User: What surface does this nanobody cover on its target, a DGC domain protein from Methanomicrobiales?

Target: MPIVLITCSGLSNVGRLTEQVGRQILTRRPGRVEWVRAQAGPKAIADAVAEASCVFVLDGCKDCCGSKKADEAGVKPSIRLMATKLGIVKDSRAEVRYDEIEAIQNATDLL

Starting nanobody: EVQLVESGGGLVQAGGSLRLSCVASGIDVSNEVMAWYRQPPGNERDWVATINRRGTRYADSVKGRFTVSRDNAKNTLYLQMNSLEPEDTATYYCWDNKHDIWGQGTLVTVSS

Predicted complex (target, then binder):
């Protein structure tokens, strides 16, 4: 039974951070999650979660693009995390930092 | 029903220490992603610290002075605050990620 991880597709540092976390989980724990980007749309999300045991949404900020796409797909996330609520500062001109990736991936508890 | 109740706030002199408690009911604090926030007078809530199963993380302004811990037997989250400065004056809130709920807050006033 797979865990589905939905990440934000925003262009800000916090949006890019969620995708970097998704990429790290796929690389370091192959098969741990099925990763779906919010940009893939509600149909792709619905298809991915059809047999999921857990649906995990990782948003960058209060814009909640991952959560909104899950809602459009009729999906209730099992777990939601938001990078800015965990102390990551949104700054569209900032680079994603390694310590921020580590902080958010640790909060997922998926590694 | 999930509920968080902060306590331990009060008046303390600069350089002093204080320990805040957040007693939880309806959740098991041992596995939750939880955080401390603070709201200085007339300002927005600022993130202070996060705790999860893998460890803790702190805002730069409190790193080295504040420590988050859990007492699973008492279902309680703590914030140990040392070397307090007047800038630490705020209402402190406990937050649970899973339910997106806050406690009522506890006021900390640091006098010079």

Expert: It covers the target's strand at Arg80 and Leu81, the helix and loop from Thr84 to Ile88, and the C-terminal stretch from Ala103 to Leu111. Numbering is sequential along each chain, not by antibody convention. Every structure and outcome here is a prediction, with no measured affinity behind it.

User: Would V29I/N52T/R57S disrupt binding?

Expert: Yes, severely, in the prediction. No reliable pose emerges. Binder Val29 has no steady contact, but Asn52 touches target Ala107, and Arg57 hydrogen-bonds to the target's Leu86 backbone, which serine may be too short to reach.

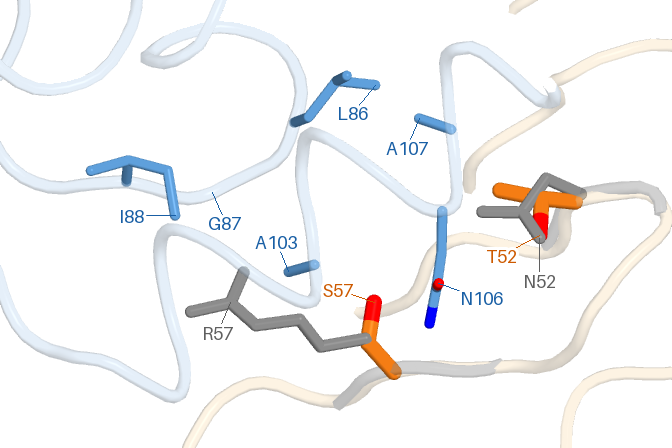
R57S and N52T overlaid on the earlier pose near target Leu86 and Ala107, with old side chains gray, new ones orange and target residues blue. In every panel, a dashed line is a polar contact in that particular model; the text follows the consensus of the predictions, so the two can differ.

User: Does binding survive V33L/D100S intact?

Expert: No, predicted binding weakens greatly, and the placement is uncertain. Valine in CDR1 rests against target Leu81, while the CDR3 aspartate forms a salt bridge with target Lys85 that neutral serine cannot replace.

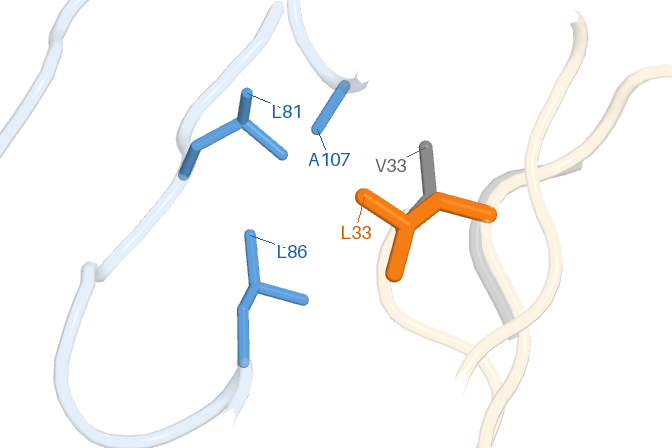
V33L overlaid on the earlier pose near target Leu81 and Leu86.

User: Characterise the effect of T50L/R53Y.

Expert: Strongly unfavourable in the model, with no dependable pose. Binder Thr50 only grazes target Leu86, but Arg53 pairs with target Asp109, so losing its charge is a plausible cause.

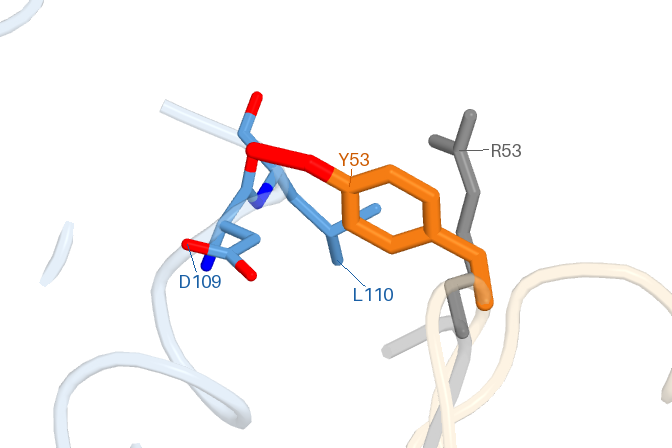
R53Y beside target Asp109 and Leu110.

User: True or false: relative to the running best, V33T/N52F/R57E would favor binding.

Expert: False; predicted binding falls sharply, leaving no trustworthy pose. Threonine brings polarity to target Leu81, phenylalanine may crowd target Ala107, and glutamate cannot donate arginine's hydrogen bond.

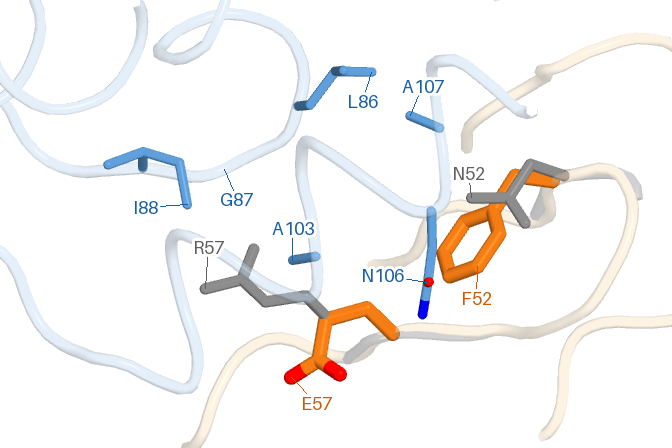
N52F and R57E overlaid on the earlier pose near target Leu86 and Ala107.

User: Is the V33G/R53L/N97M variant a weaker or stronger partner?

Expert: Much weaker, the model suggests, and its position is unresolved. It gives up the side chain touching target Leu81, the charge facing Asp109, and the CDR3 asparagine that hydrogen-bonds to the target's Arg80 backbone.

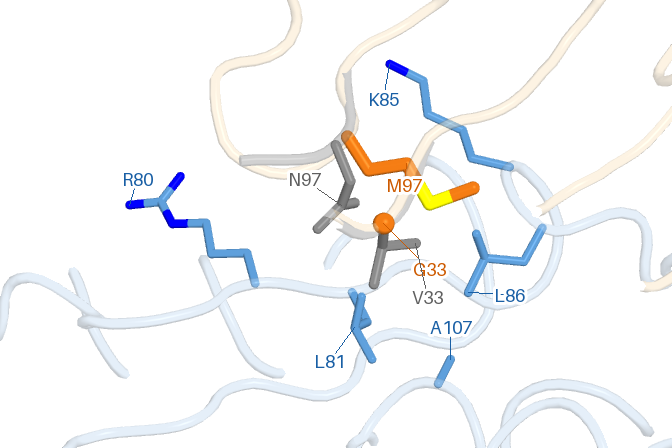
N97M and V33G overlaid on the earlier pose near target Arg80 and Leu81.

User: What would you expect V33Y/R54H to do to binding strength?

Expert: Probably weaken it greatly; no convincing complex is predicted. Binder Arg54 touches target Asn106, pairs with Asp109 and hydrogen-bonds to the Leu111 backbone. Histidine is shorter and mostly neutral, and tyrosine may overfill valine's space.

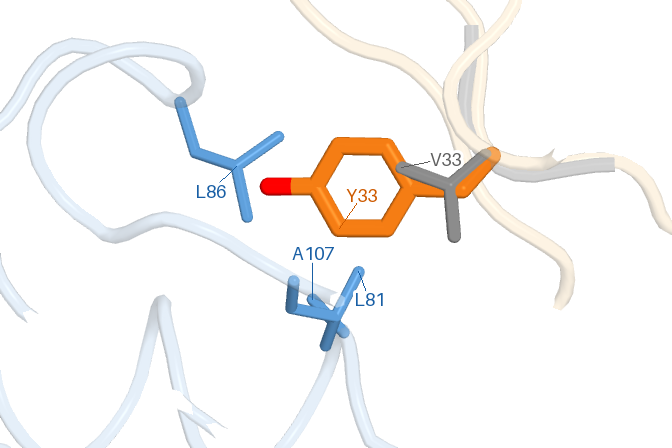
V33Y overlaid on the earlier pose near target Leu81 and Leu86.

User: Would N52T/R57Y/H99P disrupt binding?

Expert: Yes, heavily, the prediction says, with no settled pose. Binder His99 has no steady contact, though proline could distort CDR3. The arginine that bonds to target Leu86 is again missing.

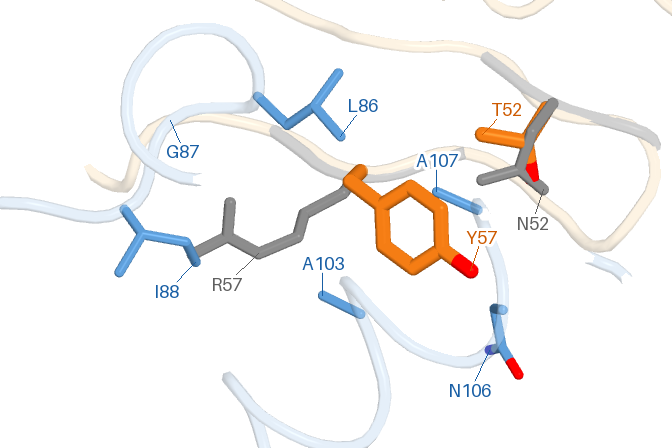
R57Y and N52T overlaid on the earlier pose near target Leu86 and Ala107.

User: Does binding survive N52T/R53K intact?

Expert: Yes, and predicted binding improves, making this the running best. Threonine keeps the contact with target Ala107, and lysine keeps the Asp109 salt bridge. Binder Val33 gains target Ala107, and binder Arg57 adds a hydrogen bond to the target's Gly87 backbone. Neither mutation can be credited alone, but N52T now looks an unlikely cause of the earlier losses.

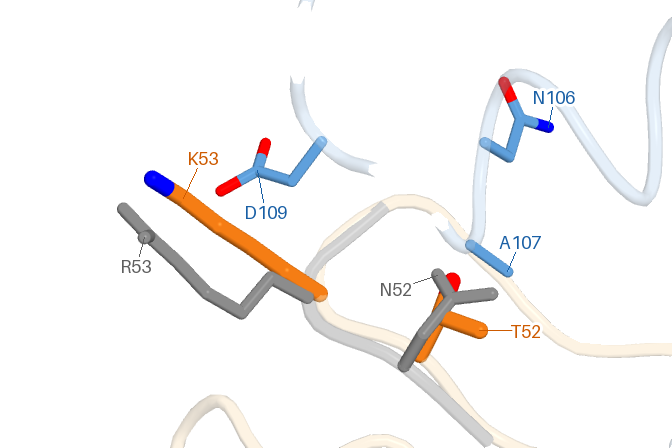
N52T and R53K beside target Ala107 and Asp109.

User: Characterise the effect of K53R/R57N on the running best.

Expert: Very unfavourable, as computed, with no credible pose. Arginine at 53 already pairs with target Asp109 in the starting design, so suspicion falls on R57N, probably too short for the target's Leu86 and Gly87 backbone.

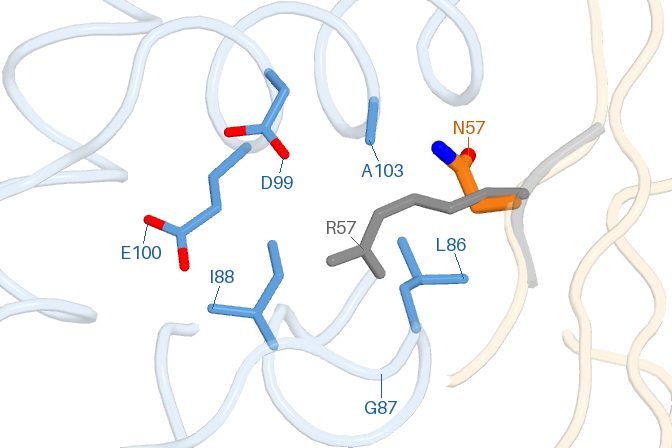
R57N near target Leu86 and Gly87.

User: True or false: T52L/K53Y/N97L would favor binding.

Expert: False; it is predicted to disfavor binding greatly. Leucine at 52 shifts from target Ala107 to Ala103 and Asn106. Tyrosine spreads over target Asn106, Ala107, Asp109 and Leu110 but loses the salt bridge. Leucine at 97 trades the target's Arg80 hydrogen bond for contact with Leu81. Binder Arg54 and Arg57 lose their bonds to target Leu111 and Leu86. New contacts, including Arg57 pairing with target Asp99, apparently cannot compensate.

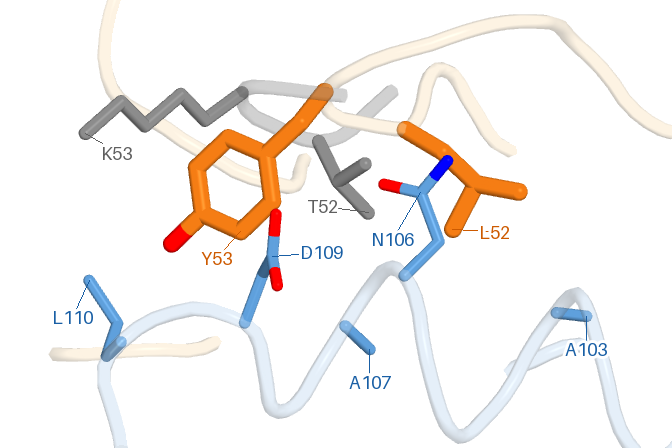
K53Y and T52L near target Ala103, Asn106 and Asp109.

User: Is the K53L/R57D/N97S variant weaker or stronger?

Expert: Far weaker, by prediction, and not reliably placed. Leucine cannot pair with target Asp109, serine may fall short of Arg80, and aspartate may be repelled by the target's Asp99 and Glu100.

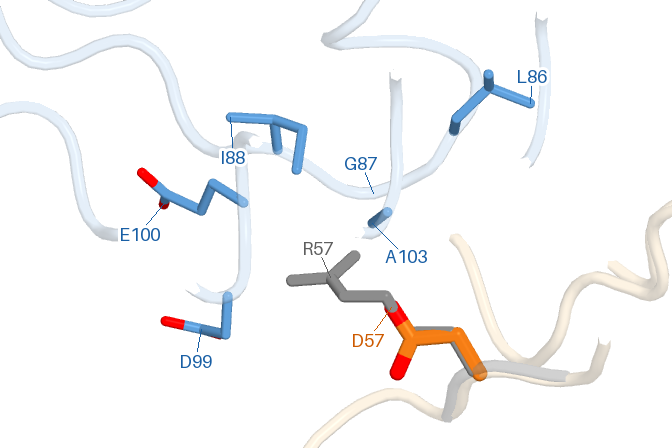
R57D overlaid on the earlier pose near target Leu86, Asp99 and Glu100.

User: What should R57Y/W95A do to binding?

Expert: Probably weaken it sharply; the model finds no firm pose. Besides replacing Arg57, it strips out the CDR3 tryptophan lying against target Lys85 and Leu86, possibly leaving a cavity.

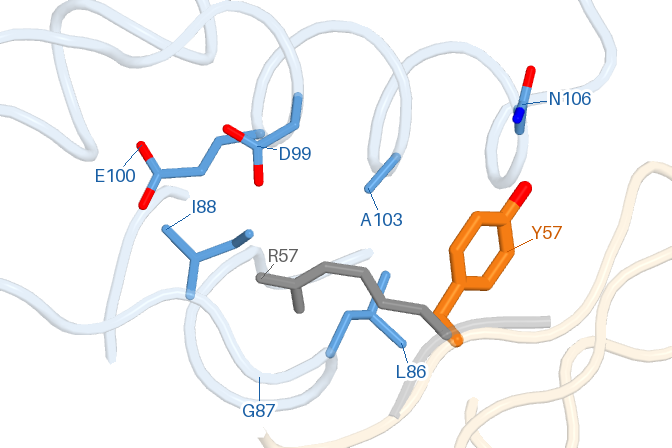
R57Y overlaid on the earlier pose near target Leu86 and Gly87.

User: Would V33P/R54F/R57Y disrupt binding?

Expert: Yes, a large loss is predicted, with the pose in doubt. Proline may reshape CDR1 beside target Leu81 and Ala107, while two aromatics replace the arginines serving target Asp109 and the Leu86 backbone.

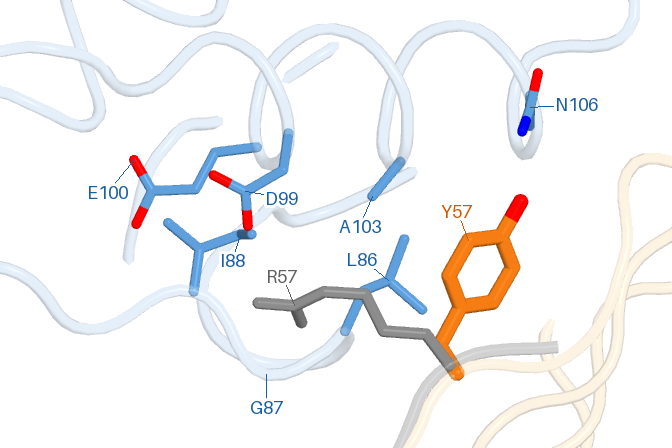
R57Y overlaid on the earlier pose near target Leu86 and Ala103.

User: Does binding survive R54K/R57V/N97K intact?

Expert: No, modelled binding drops steeply, without a clear pose. Lysine at 54 retains the charge facing target Asp109, but valine's side chain cannot hydrogen-bond to Leu86 or Gly87, and lysine at 97 puts positive charge near target Arg80.

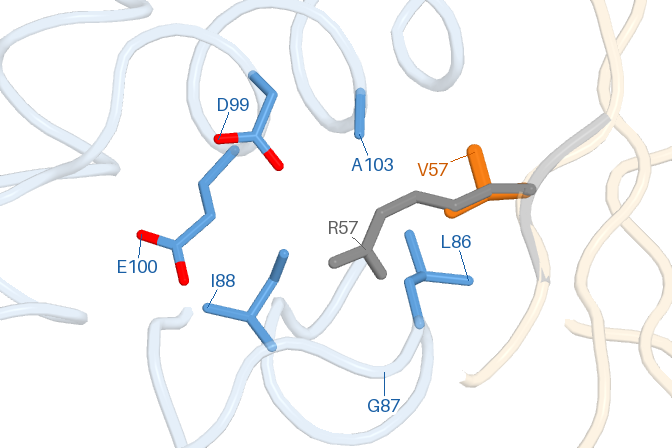
R57V overlaid on the earlier pose near target Leu86 and Gly87.

User: Characterise the effect of T50N/K53R/R54K.

Expert: Favourable: predicted binding improves, and this becomes the running best. Asparagine sits against target Leu86, which threonine only brushes. Both basic residues pair with target Asp109, though lysine loses the Leu111 hydrogen bond. Binder Val33 exchanges target Ala107 for Leu86, Arg57 exchanges Gly87 for Ala103, and Trp95 leaves Leu86. These mixed changes do not clearly explain the gain.

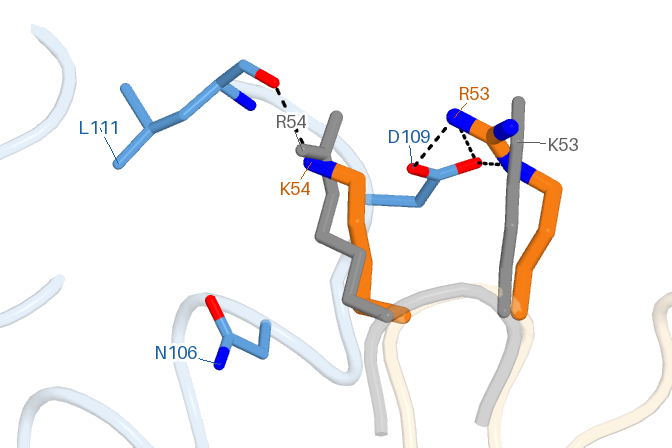
R54K and K53R near target Asn106, Asp109 and Leu111.

User: True or false: relative to the running best, K54R/R57T would favor binding.

Expert: False; predicted binding suffers greatly. Arginine at 54 keeps the target's Asn106 and Asp109 contacts. Threonine still touches target Ala103 but loses the Leu86 hydrogen bond. Binder Asn50 picks up a bond to that backbone, while Val33 loses contact with Leu86. Since earlier running bests carry Arg54, R57T is the likelier cause.

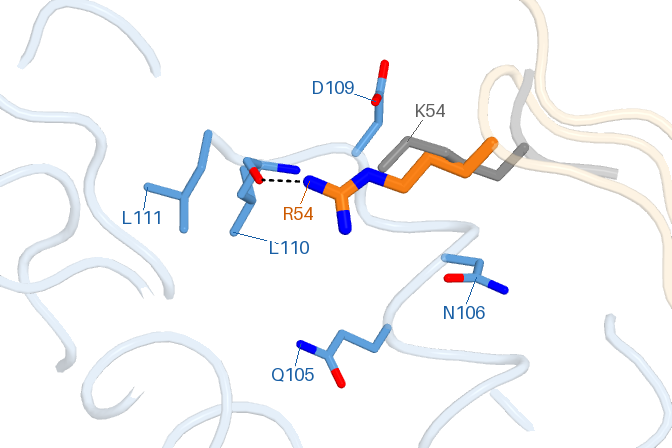
K54R near target Asn106 and Asp109.

User: Which design is best overall, and what does this target want?

Expert: The best carries T50N/N52T/R54K relative to the start, with Arg53 restored. It is predicted to bind far better, with a confidently modelled interface.

Final nanobody: EVQLVESGGGLVQAGGSLRLSCVASGIDVSNEVMAWYRQPPGNERDWVANITRKGTRYADSVKGRFTVSRDNAKNTLYLQMNSLEPEDTATYYCWDNKHDIWGQGTLVTVSS

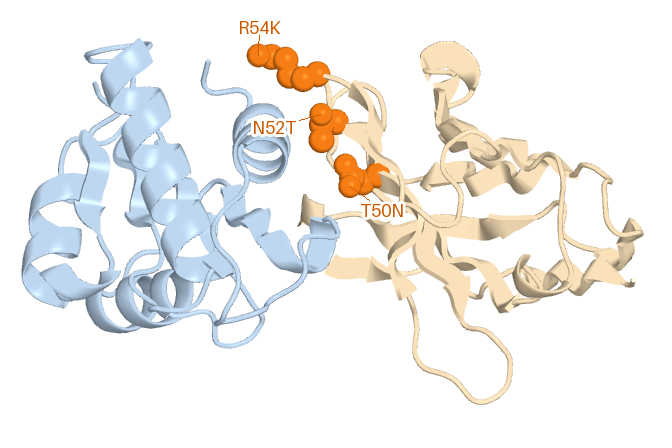
The final complex, with target pale blue, binder pale orange and side chains differing from the start as orange spheres.

The predictions favor arginine or lysine at binder positions 53 and 54, facing target Asp109, and Arg57 reaching the target's Leu86 backbone. Every variant replacing Arg57 fares far worse, though none changes it alone. They also favor compact side chains against the target's hydrophobic patch: Val33 at Leu81 and Leu86, Asn50 at Leu86, and Thr52 at Ala107.

Binder Tyr37, Trp95 and Asp100 hold target Lys85 through a backbone hydrogen bond, packing and charge, respectively. Binder Asn97 bonds to the target's Arg80 backbone, and Trp47 covers Leu86 and Gly87; Tyr37 and Trp47 are never varied. The predictions argue against bulk at 52, uncharged residues at 53 or 54, and replacing Val33, Arg57 or Asn97, although each warning rests on combined mutations.